A phenylalanine on a helix of butyrate kinase from Mammaliicoccus sciuri is the landmark of this site. The light chain (VL) of an antibody Fv gathers around it, while the heavy chain (VH) lies along the neighboring helix. All the complexes here are computer models, so every outcome is a prediction rather than a measurement.

Target: MNKVVCNIGSNNTEYVLYNGNEKIIDKKLEKRKNYKLDSNQIINEAVNIAYSNGIYSFEIDEIDLVITK

Starting Fv: VH: QVQLVQSGAEVKETGESLNISCKVSGNSFDYHLISWVRQMPGNGLEWMGRISIGYSHTNYRPSFQGHVTISADKSTSTAYLQWRSLKASDTAMYYCARELFIEIKRGKYAMHADIWGQGTMVTVSS VL: EIVMTQSPLTLPVTPGAPASISCRSSQSLLHSKGYNYLDWYLQKPGQSPQLLIYLASYRFSGVPDRFSGSGSGTDFTLKISRVEAEDVGVYYCMQSLREYDFGQGTRLEIK

Here is the predicted structure of the unmutated complex.
Amino acid sequence: MNKVVCNIGSNNTEYVLYNGNEKIIDKKLEKRKNYKLDSNQIINEAVNIAYSNGIYSFEIDEIDLVITK
Amino acid sequence: QVQLVQSGAEVKETGESLNISCKVSGNSFDYHLISWVRQMPGNGLEWMGRISIGYSHTNYRPSFQGHVTISADKSTSTAYLQWRSLKASDTAMYYCARELFIEIKRGKYAMHADIWGQGTMVTVSS
Amino acid sequence: EIVMTQSPLTLPVTPGAPASISCRSSQSLLHSKGYNYLDWYLQKPGQSPQLLIYLASYRFSGVPDRFSGSGSGTDFTLKISRVEAEDVGVYYCMQSLREYDFGQGTRLEIK
Repeated sequence: MNKVVCNIGSNNTEYVLYNGNEKIIDKKLEKRKNYKLDSNQIINEAVNIAYSNGIYSFEIDEIDLVITK
Repeated sequence: QVQLVQSGAEVKETGESLNISCKVSGNSFDYHLISWVRQMPGNGLEWMGRISIGYSHTNYRPSFQGHVTISADKSTSTAYLQWRSLKASDTAMYYCARELFIEIKRGKYAMHADIWGQGTMVTVSS
Repeated sequence: EIVMTQSPLTLPVTPGAPASISCRSSQSLLHSKGYNYLDWYLQKPGQSPQLLIYLASYRFSGVPDRFSGSGSGTDFTLKISRVEAEDVGVYYCMQSLREYDFGQGTRLEIK
């Protein structure tokens, strides 16, 4: 089961790719100035990260958006 | 709005190198999946490969592996299709296309090529 | 590689009449989550391809409702309920999993 957890913070968003309980990779991307991110943009980044680790979009079982401080 | 703008038409000879480009412009997300699609004269569409611009991760159709190089420049949001040595059989129209992942309904997602570049015609004479 | 086979290859249609284009894949495109990874594209004369249908039956934004897609597994159909002059072009099916494969195209012509 492949899952991407997107931890949305005030200054950055952290993307964590899991296979089952195993963390495969994490990436932290800074929030762009003068630009409001929406959920579709975050989801597409998660898919891009999964793809860059050999996981196609249809192989992603869950994308979880979590708001943090 | 997002647009894919490709470099202009090329007229080349066999054995020459070539680099054509596909720039993502507009107010957009920084990271894009870009595919290259070939259309030989009088023929249909043929997918060549895909790149993640932000991560430079590529996937090739096996028949194109080693024949072309797909690359990207994150700072300019540009994807490239490159030949080290052109063949007459490389004469074709080349399109780039952005692939976007969207939510169809809760928990249901699709990936599709929603935006295409205008095409770059490459003519290779012997 | 998944071989995508379209029929007919040329489809002459009287304006206002329905049209139907068949696409068959050499492997099932039905994913375990119940989606068929099959897209339809139209390439109008002198233009880039444009997406019409994705996941076999979902119309892309702005596509008229006279276009519909159906099918599952290895057999898929694109239907146009009433063909208009602006519908002229070449229609391609494509498997949309990972190593995309296009059908050979169906040229729709007004007769």

Binder residues carry a VH or VL prefix, and unprefixed residues are the target's. Numbering is sequential along each chain, following no antibody scheme. Each mutant is made from and compared with the parent sequence, the best design so far, and only improvements are carried forward.

We begin with VH F29H and VH M111R. The phenylalanine, in CDR-H1, rests against Q41 and E45, and the methionine, in CDR-H3, against S57. What happens to predicted binding is that it goes down. Neither new residue can be placed reliably, so the cause stays open.

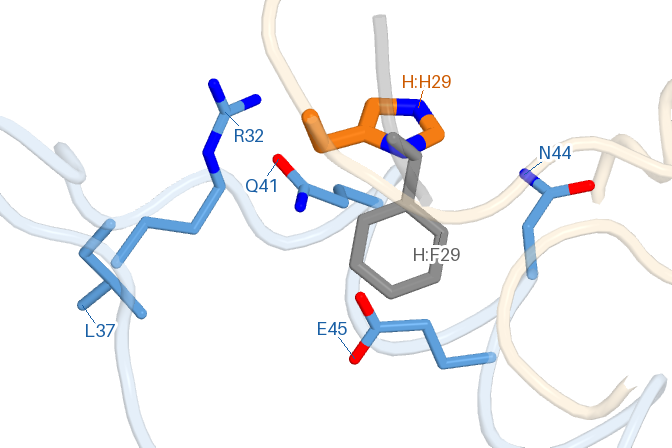
VH F29H, with the old side chain gray, the new one orange, and target residues including Q41 and E45 blue. Each close-up shows one of several predicted models, with close polar atoms joined by dashes; only those that persist from model to model count as bonds in the text.

VH L100I alters a CDR-H3 leucine lying against N44. Note that this edit leaves predicted affinity about as it is. Isoleucine only grazes N44, suggesting that this nonpolar contact contributes little.

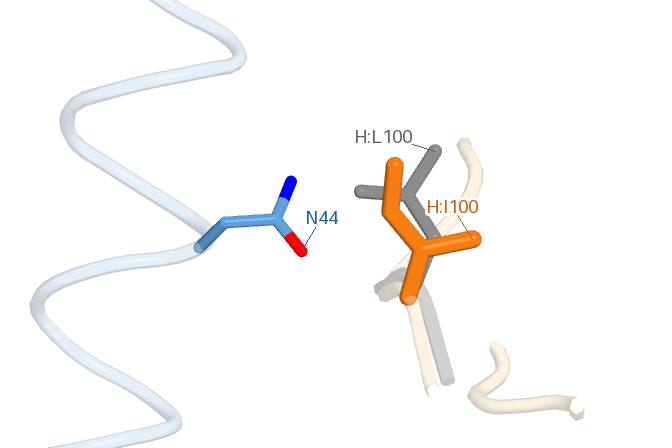
VH L100I with target N44.

Next come VH Y55P and VH F101W. The CDR-H2 tyrosine touches K27, N48, I49 and S52 and hydrogen-bonds to E45. The CDR-H3 phenylalanine covers I43, V47, S57 and I63, its backbone bonding to N44. This mutant is a weaker predicted binder than the parent sequence. No dependable geometry emerges; proline may distort its loop, or tryptophan may be too bulky.

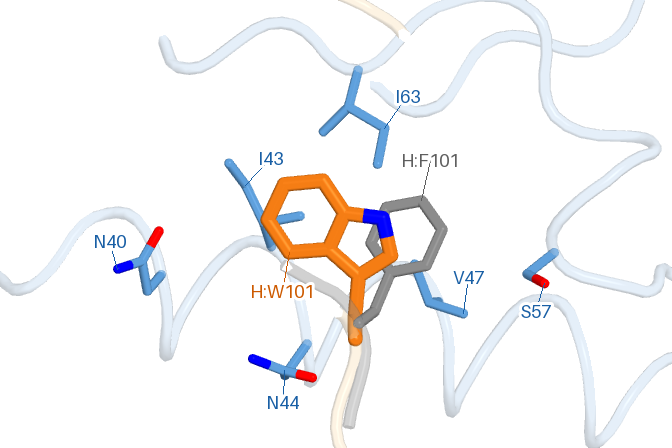
VH F101W with target I43, N44, V47, S57 and I63.

VH Y109F removes the hydroxyl from a CDR-H3 tyrosine resting on I43. The computed binding outlook is likely neutral. The ring still meets I43, so the hydroxyl seems dispensable at this stage.

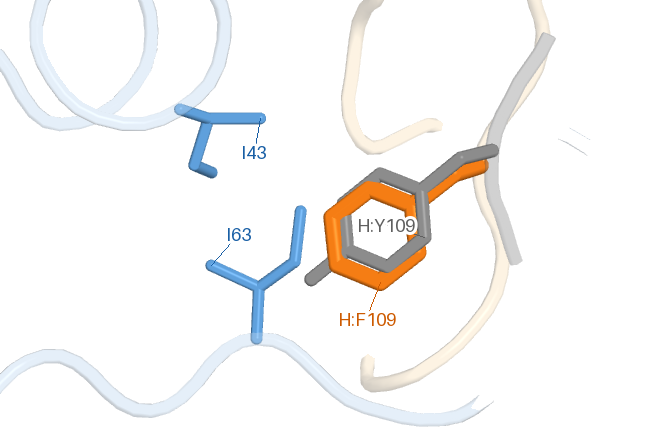
VH Y109F with target I43 and I63.

VL L97I reshapes a CDR-L3 leucine touching the landmark, F58. With this edit, predicted binding goes up, and the mutant becomes the parent sequence. Isoleucine still meets F58, while VH N59 gains a backbone hydrogen bond with Y51 and VH Y109 bonds to the I63 backbone. The altered branching may subtly reseat the whole Fv.

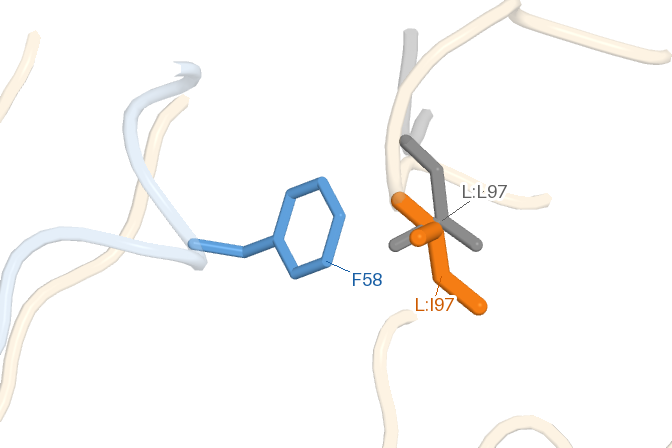
VL L97I with target F58.

VH L100N and VH M111D replace a leucine now skimming N44 and the methionine on S57. Note that the pair improves predicted affinity, so both are kept. Asparagine hydrogen-bonds to N44, aspartate to S57, and the VH F101 backbone gains a bond to N40. Giving polar target residues polar partners probably helps, though neither edit is tested alone.

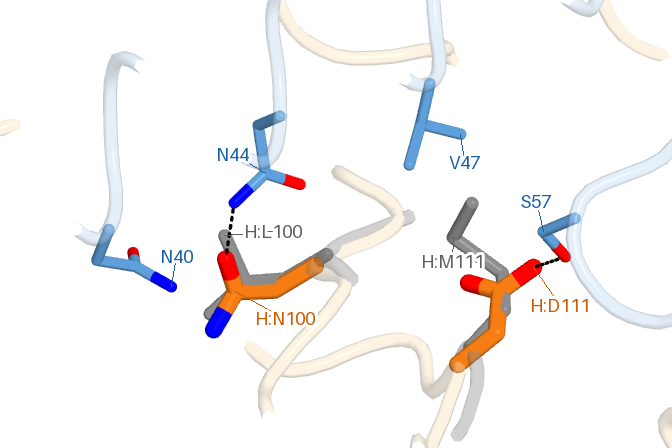
VH M111D and VH L100N with target N40, N44, V47 and S57.

VH Y31D changes a CDR-H1 tyrosine lying across Q41 and E45. In predicted binding, this mutant is little different from the parent sequence. The aspartate sits near the like-charged E45, a cost perhaps offset by a regained salt bridge between VH D30 and R32.

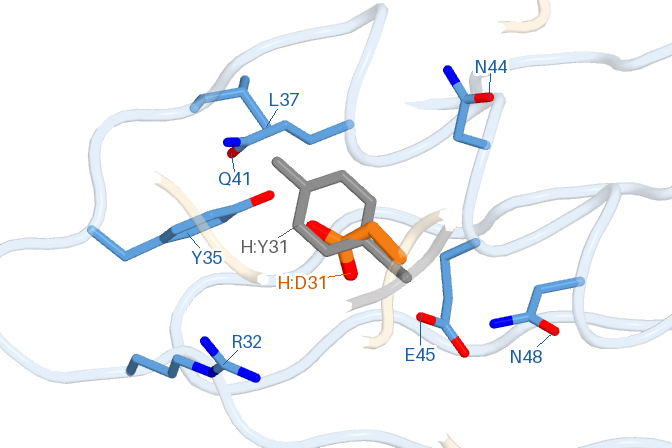
VH Y31D with target R32, Q41 and E45.

VL H31Y enlarges a CDR-L1 histidine that now only brushes F58. The modelled binding outlook is likely negative. Tyrosine does settle against F58, but the VH F101 backbone loses its bond to N40. A local gain may disturb the fit elsewhere.

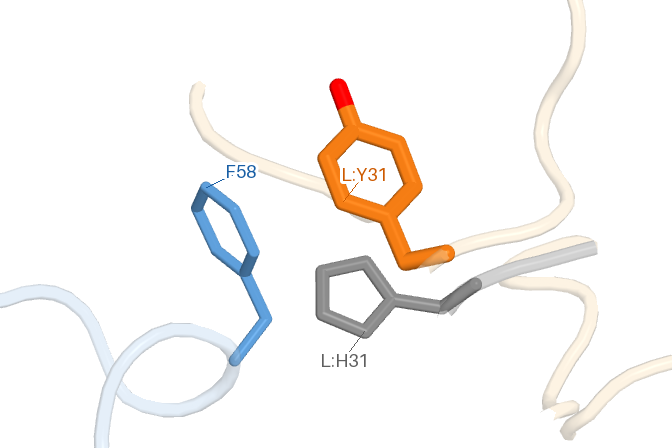
VL H31Y with target F58.

VH S28H alters a CDR-H1 serine with no lasting target contact. What happens to predicted binding is that it stays put. Histidine scarcely reaches R32, consistent with a peripheral position.

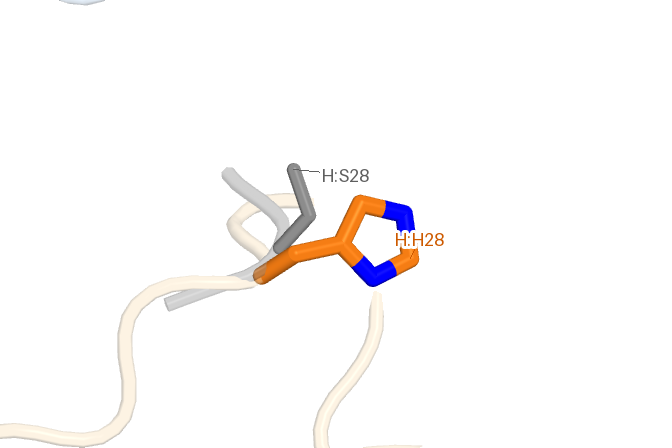
VH S28H, with no target residue near enough to draw.

Now take VH H57Y with VL R98T. The CDR-H2 histidine touches Y51 and S52, and the CDR-L3 arginine touches Y56 and F58. Note that the pair weakens predicted affinity. Tyrosine preserves the histidine's contacts, but threonine gives up Y56, and backbone bonds to Y51 and N40 disappear. Threonine may be too short, although either edit could be responsible.

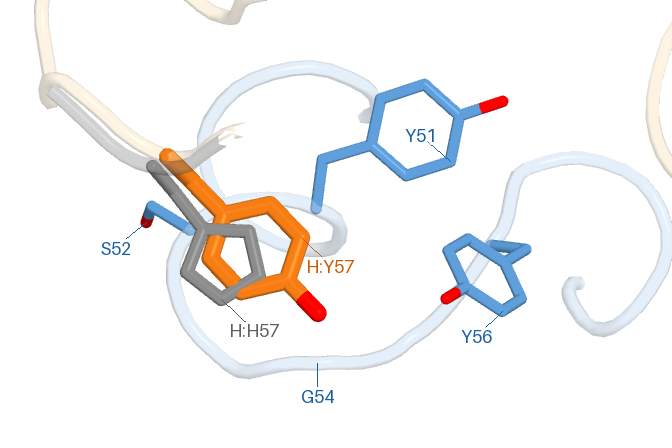
VH H57Y with target Y51, S52 and Y56.

VH Y55E and VH F101L revisit the tyrosine bonded to E45 and the phenylalanine spanning I43, V47, S57 and I63. This mutant is predicted to bind far more weakly than the parent sequence. Glutamate forms a salt bridge with K27 but drops the E45 bond, and leucine lets go of S57 and I63. Placing an acid near E45 may cost more than the bridge returns.

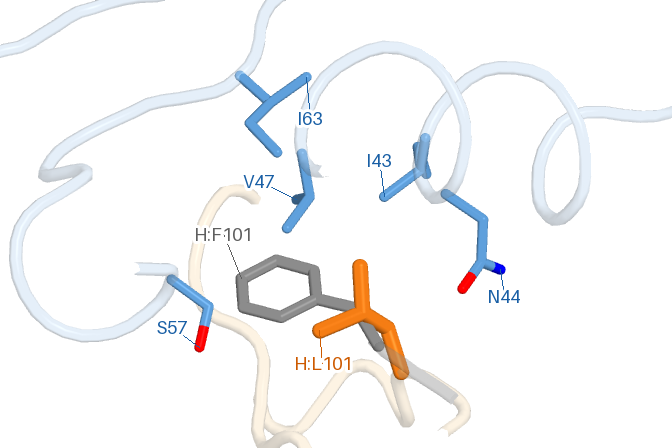
VH F101L with target I43, V47, S57 and I63.

VH Y31N and VH Y55T replace the tyrosine on Q41 and E45 and the one spread over K27, N48, I49 and S52. The computed binding outlook is strongly negative. Asparagine hydrogen-bonds to E45, but threonine keeps just a glancing contact with K27. Since VH position 31 has already tolerated losing its ring, suspicion falls mainly on VH Y55T.

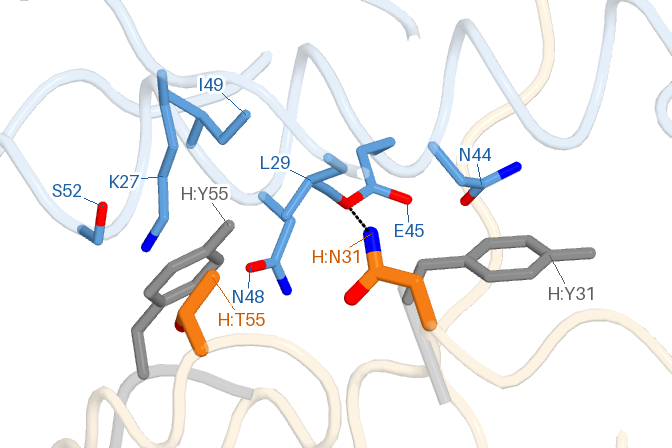
VH Y31N and VH Y55T with target K27, E45, N48, I49 and S52.

VH F29Y adds a hydroxyl to a ring that no longer holds a steady target contact. Predicted binding stays about where it is. Tyrosine reaches Q41 as VH Y31 leaves it, which looks like an even trade.

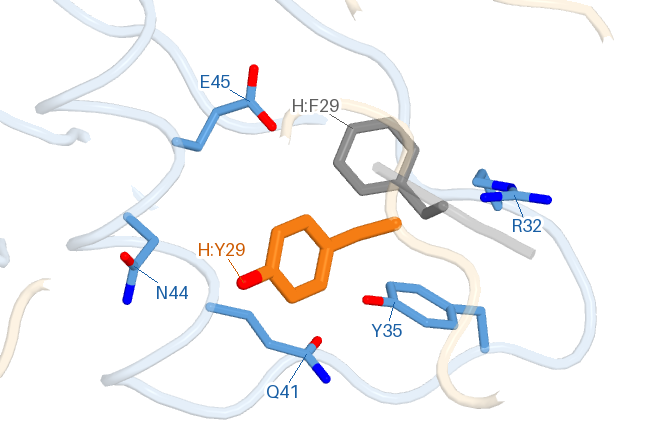
VH F29Y with target R32, Q41 and E45.

Consider VH S52I with VL I97F. The CDR-H2 serine hydrogen-bonds to N48 and touches Y51, while the isoleucine meets F58. Note that these edits greatly weaken predicted affinity. Both replacements keep their neighbors, but the serine's bond is gone, as is the backbone bond between VH N59 and Y51. Lost polarity or added bulk could explain the drop.

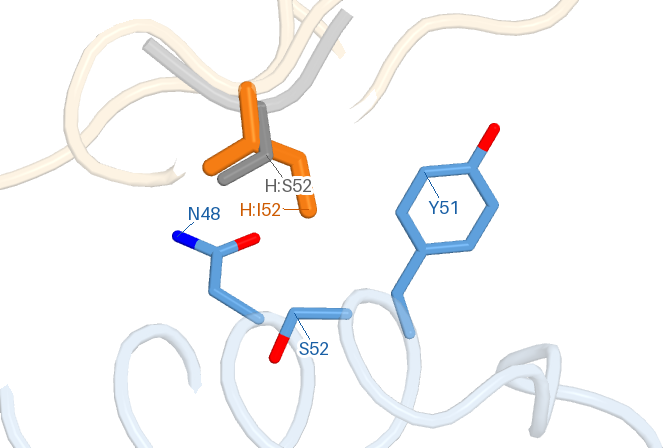
VH S52I with target N48, Y51 and S52.

VH Y31T puts a small, branched residue in place of the tyrosine on Q41 and E45. This mutant is a stronger predicted binder than the parent sequence and replaces it. Threonine retains only E45, so the contacts do not explain the gain.

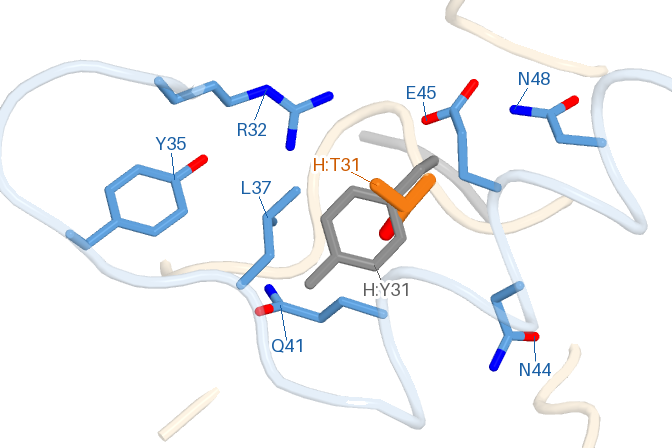
VH Y31T with target Q41, N44 and E45.

VH T31Y reverses that edit beside E45, while VL R98E replaces the arginine on Y56 and F58. The modelled binding outlook is sharply negative. Tyrosine still meets E45, but glutamate loses Y56 and hardly reaches F58. The reversal presumably accounts for some of the loss, with poorer packing and repulsion from E59 perhaps adding to it.

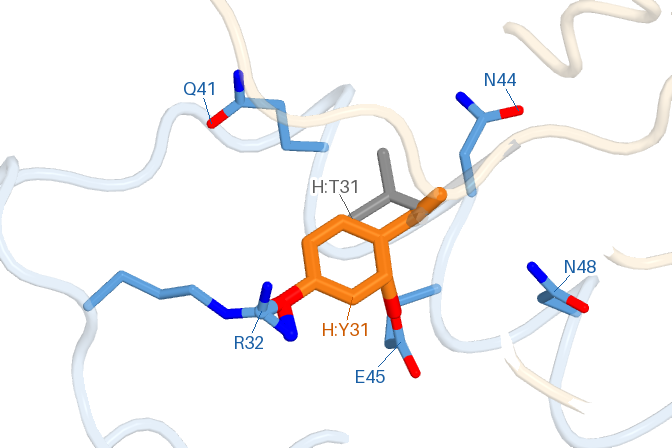
VH T31Y with target Q41, N44 and E45.

VH F29N and VH F101L replace one phenylalanine without a steady partner and another on the patch around I43 and V47. What happens to predicted binding is that it falls steeply. Asparagine finds no partner either. Leucine holds I43 and V47, but this time its backbone bonds to N40 and N44 vanish, along with CDR-H1 bonds to N44 and N48, suggesting that both loops shift.

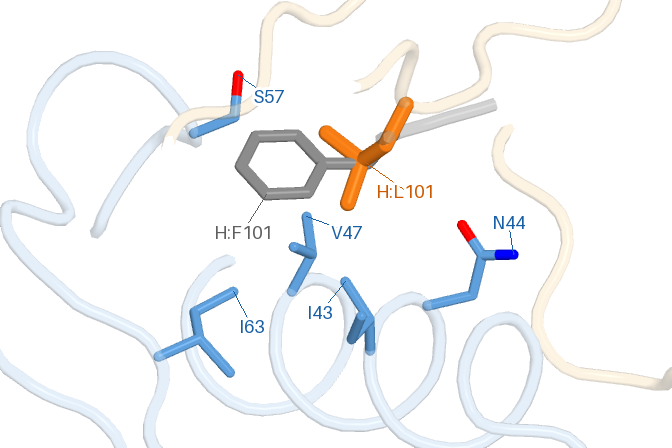
VH F101L with target I43, N44 and V47.

VH F101V shrinks that same CDR-H3 phenylalanine, and VL Y37A trims a CDR-L1 tyrosine that has lost its hold on F58. Note that the pair improves predicted affinity and is kept. Valine retains I43, V47 and the backbone bonds to N40 and N44, while VL A37, VL H31 and VL Y35 close around F58. Less bulk may let the loops settle closer, though the credit cannot be divided.

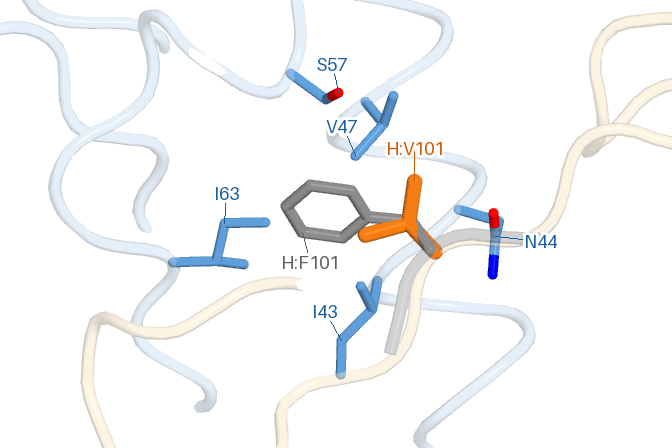
VH F101V with target I43, N44 and V47.

This mutant is the best overall, with a confidently modelled interface and far better predicted binding than the start. It carries VH Y31T, VH L100N, VH F101V, VH M111D, VL Y37A and VL L97I.

Final Fv: VH: QVQLVQSGAEVKETGESLNISCKVSGNSFDTHLISWVRQMPGNGLEWMGRISIGYSHTNYRPSFQGHVTISADKSTSTAYLQWRSLKASDTAMYYCARENVIEIKRGKYADHADIWGQGTMVTVSS VL: EIVMTQSPLTLPVTPGAPASISCRSSQSLLHSKGYNALDWYLQKPGQSPQLLIYLASYRFSGVPDRFSGSGSGTDFTLKISRVEAEDVGVYYCMQSIREYDFGQGTRLEIK

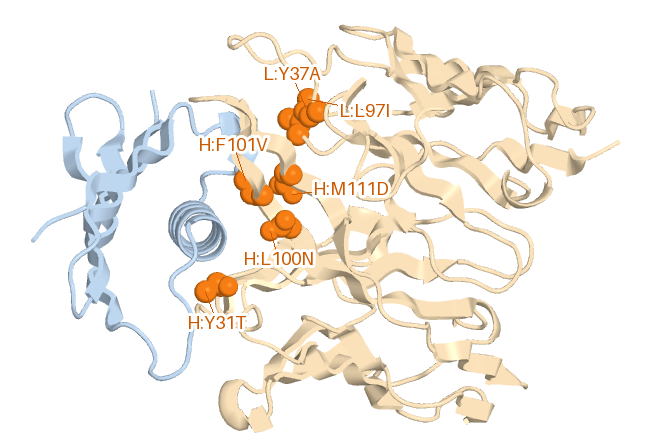
The final complex, with the target pale blue, the binder pale orange, and side chains that differ from the start as orange spheres.

Along the target's helix, the predictions favor tyrosine at VH 55, serine at VH 52 facing N48, and threonine at VH 31. In CDR-H3 they favor hydrogen-bonding partners for N44 and S57 at VH 100 and VH 111, and a hydrophobic residue at VH 101 that covers I43 and V47 while preserving the backbone bonds. Valine serves there when paired with alanine at VL 37. Around F58, they favor isoleucine at VL 97 and arginine at VL 98, which reaches Y56 and E59.

The predictions disfavor tyrosine at VL 31. On the less certain evidence of paired edits, they also argue against replacing VH Y55 or VL R98, enlarging VH 52 or VL 97, and putting leucine or tryptophan at VH 101.